Mutations in a nanobody designed against a plasmid stabilization system protein

The nanobody covered a face of β-strands on its target, a plasmid stabilization system protein from Hyphomicrobiales. This surface mixed aromatic, aliphatic and polar side chains and was bordered by acidic loops, one carrying a tryptophan. All structures, and all gains, losses and ties described here, were computed rather than measured.

Target sequence: MREIKESESFGAAVTALGGYRAIDKAMEAIVEGLYRNPFGFDSHQNDWCSFRYARTKRIDSIPPLIVIFTIEENGDVVLQHVEEDDNPYIE

Starting nanobody: DVQLVESGGGSVQAGGSLRLSCAASGKGLRAFAMGWFRQAPGKEREGVAAGSIKFPQTYYADSVKGRFTVSLDNAENTVYLQMNSLKPEDTALYYCAAEYFRPSSSDGGTSEFYWGQGTQVTVSS

Folding the sequences together gives this model.
Amino acid sequence: MREIKESESFGAAVTALGGYRAIDKAMEAIVEGLYRNPFGFDSHQNDWCSFRYARTKRIDSIPPLIVIFTIEENGDVVLQHVEEDDNPYIE
Amino acid sequence: DVQLVESGGGSVQAGGSLRLSCAASGKGLRAFAMGWFRQAPGKEREGVAAGSIKFPQTYYADSVKGRFTVSLDNAENTVYLQMNSLKPEDTALYYCAAEYFRPSSSDGGTSEFYWGQGTQVTVSS
Repeated sequence: MREIKESESFGAAVTALGGYRAIDKAMEAIVEGLYRNPFGFDSHQNDWCSFRYARTKRIDSIPPLIVIFTIEENGDVVLQHVEEDDNPYIE
Repeated sequence: DVQLVESGGGSVQAGGSLRLSCAASGKGLRAFAMGWFRQAPGKEREGVAAGSIKFPQTYYADSVKGRFTVSLDNAENTVYLQMNSLKPEDTALYYCAAEYFRPSSSDGGTSEFYWGQGTQVTVSS
């Protein structure tokens, strides 16, 4: 069964945003997708970096966010980073 | 208006050590990763080592694994390269680089690299 884990770097990023209240509803919006099909999220890979990410919409007072995660060999999701999404209106 | 300032280059004997530093400055700093490339005369520029600023992910070229160590100071937007057991073939102009990642819903995002002026490392036998 797939687990969603939080890395130390994710914890630090959450603290920098003001704690879990700064991201809670944004995480609720993506958690089922992370559990069911994390490979359906966008990815970025080059020699330097390899990760997947989810972009959230503005929800109440929570601005759009980008959540960065990796997938372990066993299929578990490791949340690695979160920050405000500077360009939420791409298209 | 991102600027990268390298320091720490110089000349050493084979087997010696050097430590390179690179500080990033400029408005809107959101580098995703910082690292080092090098170019010897008559050769193509090659990646050496890099680390993510956002989470603990590193890259090393095979030729430097075990000898070079990249580290980052996220608070200072600074990347370091500790170079040990230097060999004459490590002689090159070493460039600091910063990678900026822009996510996109249509194509998975793009990377943009910014480069320093380079610092010379010379290893004599």

Numbering ran sequentially along each chain, without an antibody scheme. At the start, nanobody Phe37, Ala50, Tyr59, Glu99 and Phe113 surrounded target Trp48, while nanobody Phe32, Phe55 and Phe101 lay around target Phe51. Each round introduced mutations into the best nanobody so far, termed the reference, and was compared with it.

In round 1, G35Y/G109H was disfavored by the calculation. Both glycines had only grazed the target. The new Tyr35 in CDR1 hydrogen-bonded to target Asn46 and Trp48, and His109 in CDR3 to target His44. However, the pose shifted, parting framework Phe37 from Trp48 and breaking the hydrogen bond from nanobody Gln57 to the target Ser50 backbone. The added bulk may have cost more than the new bonds repaid.

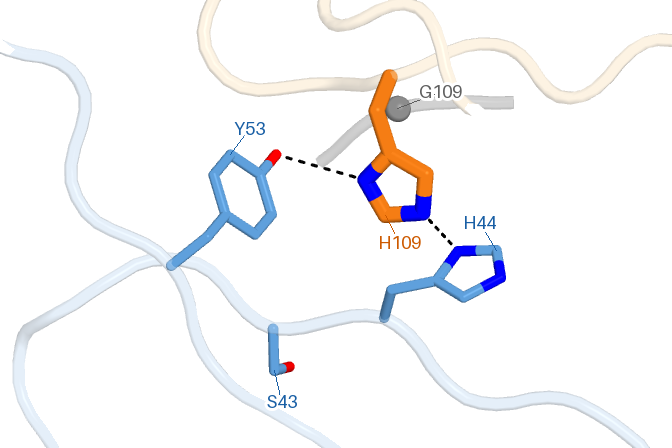
G109H near target Ser43, His44 and Tyr53, with the old side chain gray, the new one orange and target residues blue. In every panel, a dashed line is a polar contact in that particular model; the text goes by what most predictions agree on, which may be fewer bonds.

Round 2, A33S/G35S/S111N, was predicted to destabilize the complex. Nanobody Ser33 reached target Trp48, Ser35 found no stable partner, and Asn111 preserved the hydrogen bond to target His44. The same Phe37 and Gln57 contacts were lost as in round 1, suggesting that even small additions near Trp48 could unsettle the fit.

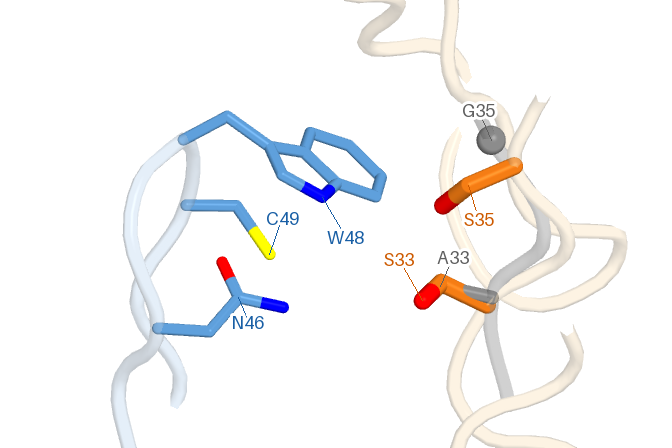
A33S/G35S near target Asn46, Trp48 and Cys49.

The calculation disfavored R30S/K54Y in round 3 and returned no reliable pose. Nanobody Arg30 in CDR1 and Lys54 in CDR2 had formed salt bridges with target Asp86 and Glu83, respectively. Neutral replacements plausibly weakened the attraction to this acidic edge.

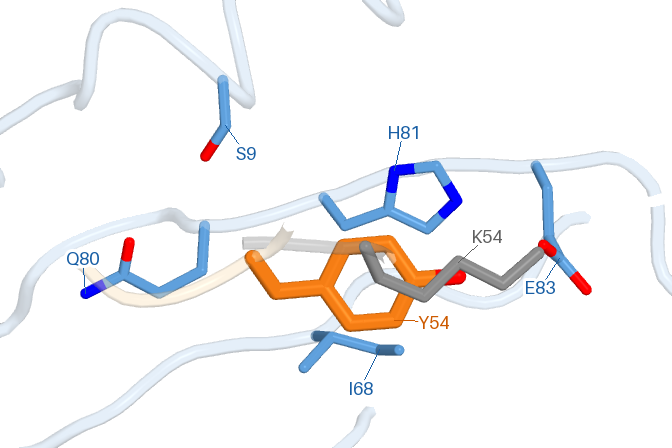
K54Y near target His81 and Glu83.

F55P/S104T, in round 4, was strongly disfavored, and its placement was uncertain. Nanobody Phe55 had rested on target Phe51, Ile68 and Gln80, whereas Ser104 was peripheral. Proline may have both removed packing and distorted the CDR2 backbone.

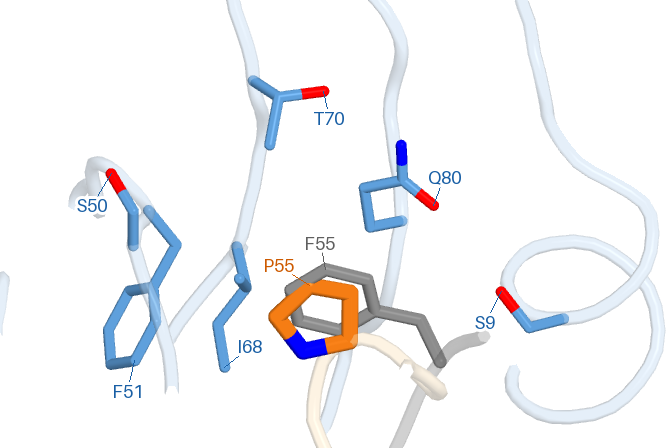
F55P near target Phe51, Ile68 and Gln80.

In round 5, F32H/G35E/A50P/P56S was predicted to destabilize the complex. Of the target residues under Phe32 (Cys49, Phe51 and Ile68), the more polar histidine kept only Ile68. Nanobody Glu35 lay against target Trp48, Pro50 lost its hold on that ring, and Ser56 had no steady partner. The pose moved and the Lys54 salt bridge broke, with no single mutation identifiable as the cause.

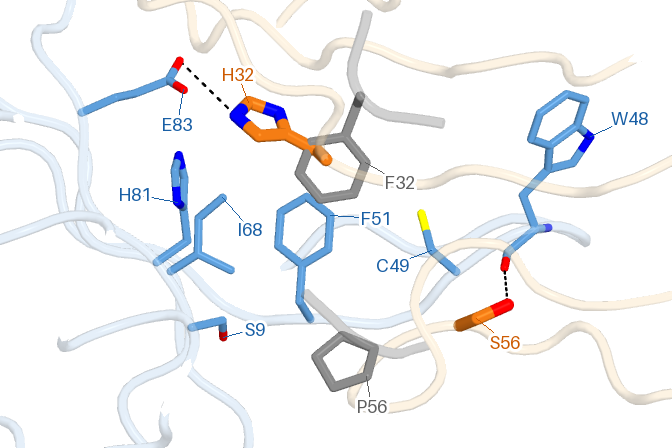
F32H/P56S near target Ser9, Cys49, Phe51 and Ile68.

F32Y/F55W left predicted stability essentially unchanged in round 6. Nanobody Tyr32 stayed on target Phe51 and hydrogen-bonded to Glu83, but left Cys49 and Ile68. Trp55 retained the contacts of the phenylalanine and added target His81. Gains and losses apparently balanced, and the starting design remained the reference.

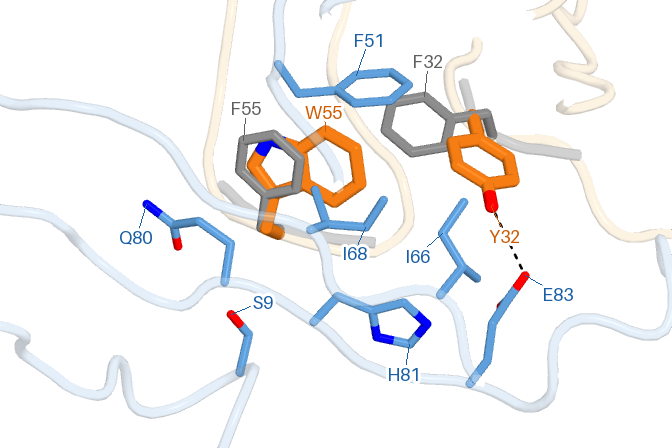
F32Y/F55W near target Phe51, Ile68, His81 and Glu83.

Round 7 tested A50W alone, which the calculation heavily disfavored. No credible pose emerged. The alanine methyl group in CDR2 had lain directly against target Trp48, so a second indole probably took the space that the target's ring needed.

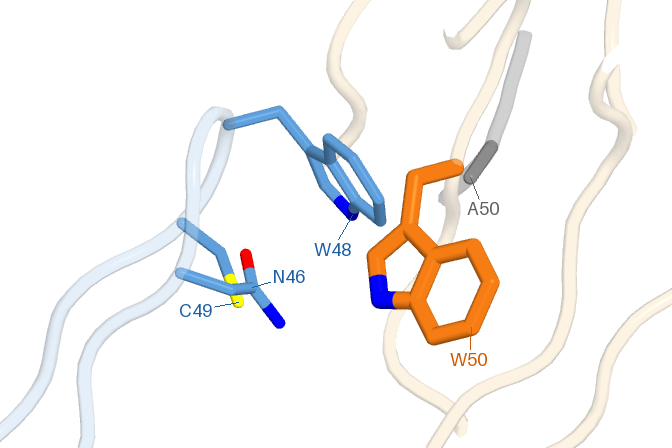
A50W near target Asn46, Trp48 and Cys49.

In round 8, P103F was predicted to stabilize the complex, and it became the reference. The CDR3 proline had contacted target Tyr53, Arg55 and Ile66. Phenylalanine gave up close packing on Arg55 but extended to Phe51 and Ile68. Broader coverage of this hydrophobic patch presumably outweighed the loss of hydrogen bonds from nanobody Gly108 and Ser111.

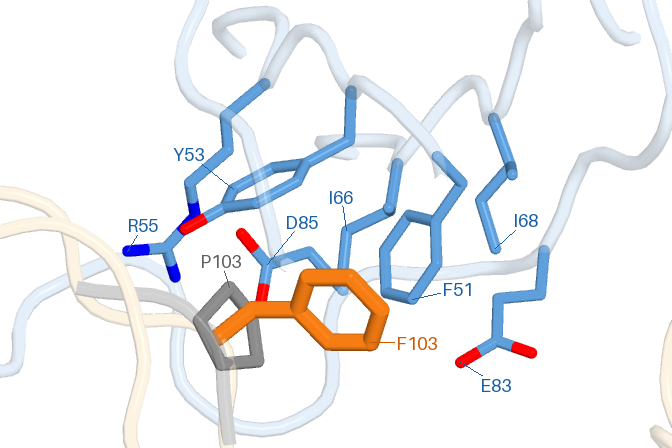
P103F near target Phe51, Tyr53, Ile66 and Ile68.

G108R, in round 9, was neither favored nor disfavored and was not retained. The CDR3 glycine had brushed target Asp42 and Tyr53. Arginine only skimmed Ser43 and Tyr53, forming no salt bridge with the nearby aspartate.

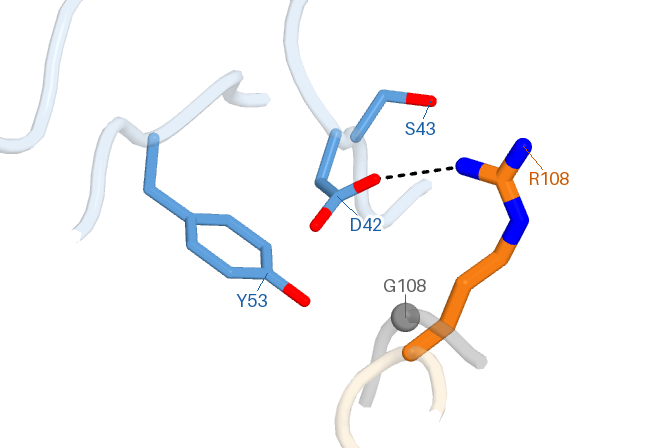
G108R near target Asp42, Ser43 and Tyr53.

Round 10, S105G, made no appreciable difference to the prediction and was set aside. Nanobody Ser105 had hydrogen-bonded to target Glu91 at the start, but in the current reference it merely grazed Arg55. Glycine was similarly loose, so the hydroxyl appeared dispensable.

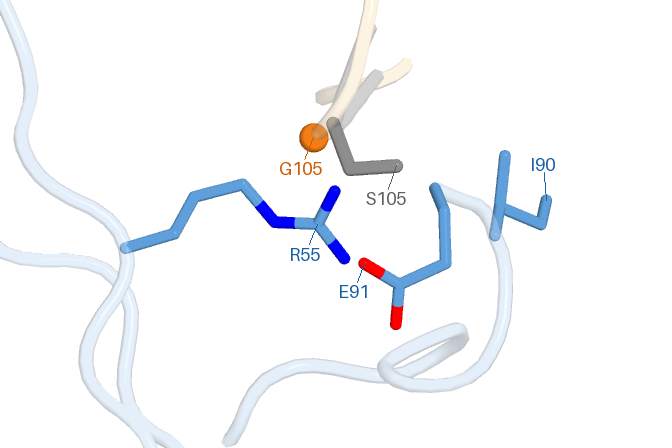
S105G near target Arg55, Ile90 and Glu91.

The calculation favored F32L/R102Y/D107G in round 11, and all three mutations were carried forward. Nanobody Leu32 held target Cys49 and Phe51 but released Ile68. In CDR3, Tyr102 made no lasting contact, Gly107 came near target Asp42, and the backbone hydrogen bond to target Tyr53 passed from Gly109 to Gly108. Removing a carboxylate near Asp42, or making the loop more flexible, may have helped, although the contacts offered no clear explanation.

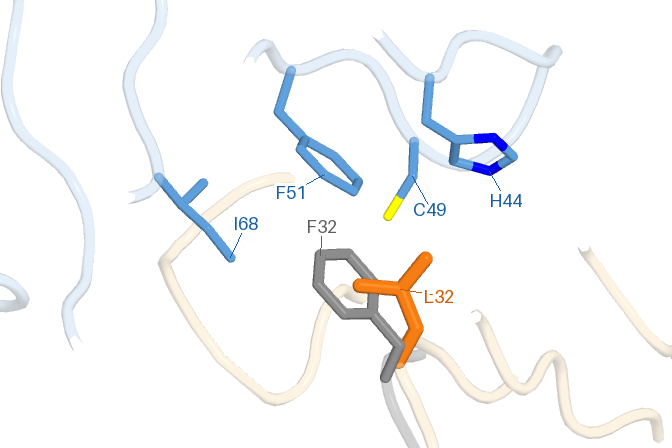
F32L near target His44, Cys49, Phe51 and Ile68.

In round 12, L32F/P56K/E99A/F103Y was predicted to destabilize the complex severely, leaving no trustworthy pose. Alanine removed the side chain with which nanobody Glu99 had hydrogen-bonded to target His44 and Asn46 and touched Trp48. Tyrosine added a hydroxyl to a ring that had sat among hydrophobic target residues. Either could have been costly, as could the bulkier residue 32 or the loss of the rigid Pro56.

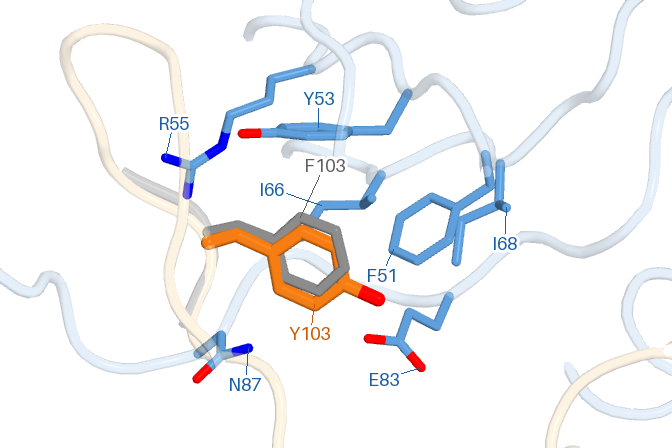
F103Y near target Phe51, Tyr53, Ile66 and Ile68.

F55V/G108R/G109I/T110S was favored in round 13 and became the reference. Nanobody Ile109 packed against target His44, Phe51 and Tyr53 and formed a backbone hydrogen bond to Tyr53, where glycine had scarcely made contact. Arg108 lay against target Asp42, and Ser110 remained free. In CDR2, the smaller Val55 kept target Phe51 and Gln80 and exchanged Ile68 for Thr70, while nanobody Lys54 took over Ile68 and Pro56 settled on Gln80. Since G108R alone had been neutral earlier, the new hydrophobic packing was a likelier, though unproven, source of the gain.

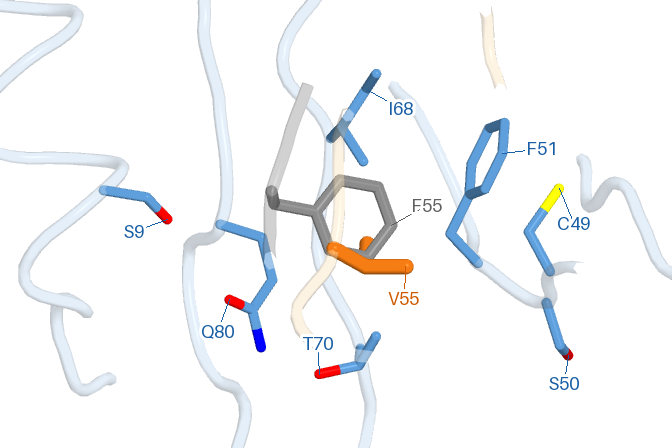
F55V near target Phe51, Ile68, Thr70 and Gln80.

Round 14, R30P/P56Y/E99L/R108L, was disfavored by the calculation. Nanobody Leu99 traded the glutamate's hydrogen bonds for packing on target Asn46 and Trp48. Pro30 lost the arginine's salt bridge, by then with target Glu83, and Leu108 stayed on target Asp42 without a complementary charge. Tyr56 loosened the proline's contact with target Gln80. These losses could have masked any benefit from leucine at position 99.

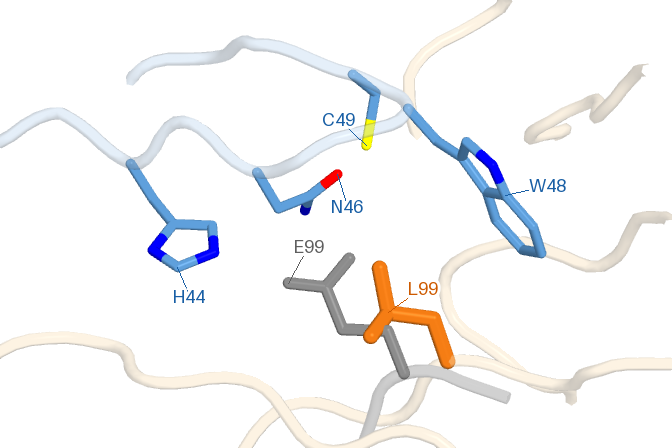
E99L near target His44, Asn46 and Trp48.

L32I/Y59F/F103N/Y114M was predicted to destabilize the complex in round 15. Nanobody Phe103, which now lay on target Arg55 and Ile66, gave way to an asparagine that hydrogen-bonded to Arg55 and the Asn87 backbone but left Ile66. Ile32 kept only target Phe51, and nanobody Ile109 lost its packing on His44 and Phe51. Phe59 still covered target Trp48, and Met114 stayed outside the interface. The new polar contacts apparently did not compensate for the lost packing.

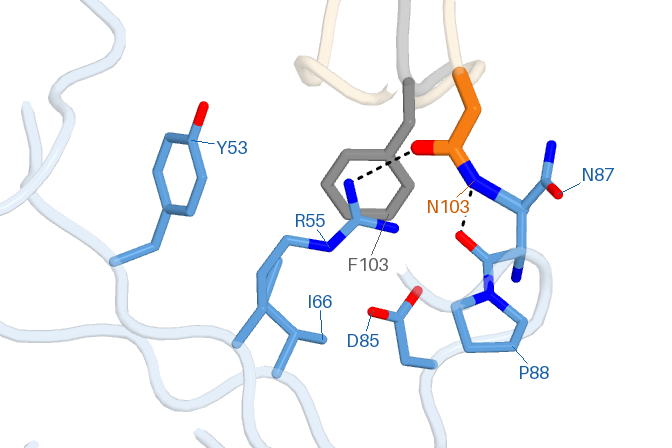
F103N near target Arg55, Ile66 and Asn87.

In round 16, S52L/K54T/Y102R was strongly disfavored, and the nanobody could not be placed with confidence. Threonine removed the Lys54 salt bridge to target Glu83 and the long chain that had lain along Ile68 and His81. Leucine may also have crowded target Trp48 and Cys49, which nanobody Ser52 had just touched. Position 102 had been marginal to the interface.

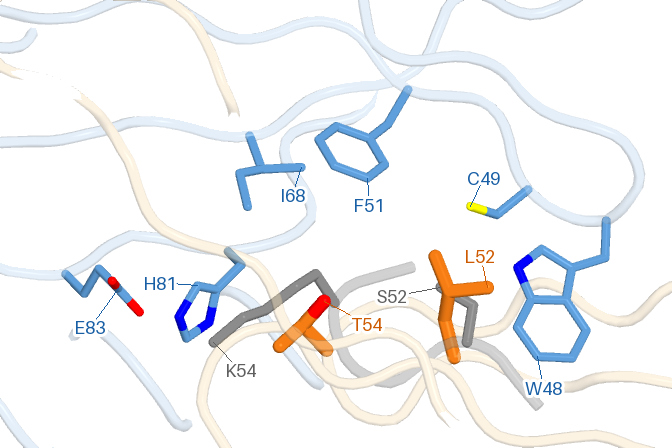
S52L/K54T near target Trp48, Cys49, His81 and Glu83.

S52A/E99I, in round 17, was predicted to stabilize the complex and was adopted. Nanobody Ala52 packed on target Cys49, and Ile99 on Asn46 and Trp48. Target His44 lost its hydrogen bond to the glutamate but gained partners in nanobody Ser111 and the Ile109 backbone. Although nanobody Leu32 withdrew from His44 and Cys49, a less polar lining beside Trp48 seemed to suit the site.

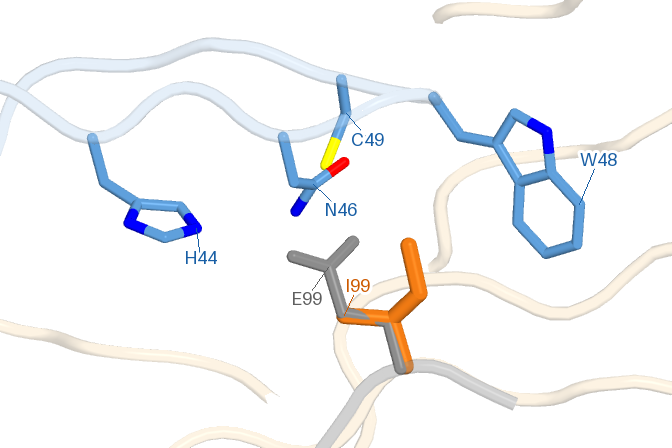
E99I near target His44, Asn46 and Trp48.

In round 18, A52S/V55F/F103P, which restored three starting residues, was disfavored by a wide margin. Nanobody Ser52 lost target Cys49. Phe55 and Pro103 kept the target partners of their predecessors, but the neighboring CDR2 residues Lys54, Pro56 and Gln57 lost packing on target Ile68, Gln80 and Cys49, respectively. The larger ring at position 55 may no longer have suited the rearranged interface, though the contacts only partly explained so large an effect.

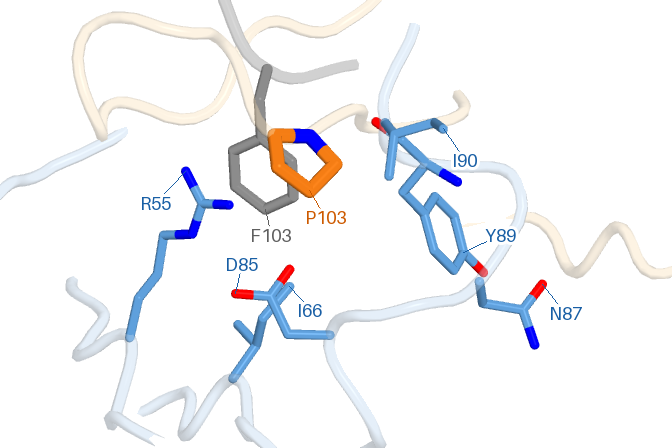
F103P near target Arg55, Ile66 and Asn87.

The best design overall was that of round 17, carrying F32L/S52A/F55V/E99I/R102Y/P103F/D107G/G108R/G109I/T110S. The calculation strongly favored it over the start and modelled its interface with confidence, including a salt bridge between nanobody Arg108 and target Asp42.

Final nanobody: DVQLVESGGGSVQAGGSLRLSCAASGKGLRALAMGWFRQAPGKEREGVAAGAIKVPQTYYADSVKGRFTVSLDNAENTVYLQMNSLKPEDTALYYCAAIYFYFSSSGRISSEFYWGQGTQVTVSS

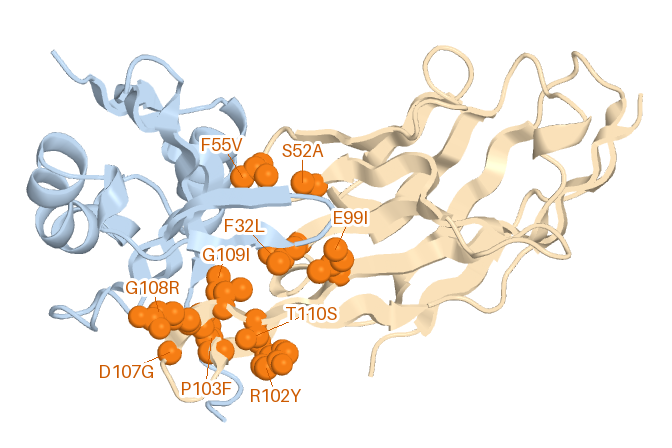
The final complex, with the target pale blue, the nanobody pale orange and side chains differing from the start as orange spheres.

Taken together, the predictions favored a roomy, largely nonpolar pocket for target Trp48 and its neighbor Cys49. On the nanobody, this meant aromatic walls at positions 37, 59 and 113, small residues at 35, 50 and 52, and isoleucine at 99. Around target Phe51, they favored the aliphatic Leu32, Val55 and Ile109, the last also hydrogen-bonding through its backbone to target His44 and Tyr53. Phenylalanine at 103 suited the patch around target Ile66, and a long cationic residue at 54 suited target Glu83. Only P103F was shown to help on its own, so the other gains belonged to combinations.

The calculation argued most directly against bulk at nanobody position 50. It also disfavored every set of mutations that enlarged Gly35, replaced Lys54, placed proline at 55 or made position 103 more polar. Throughout, extra hydrogen bonds brought no predicted gain when they came at the expense of hydrophobic packing.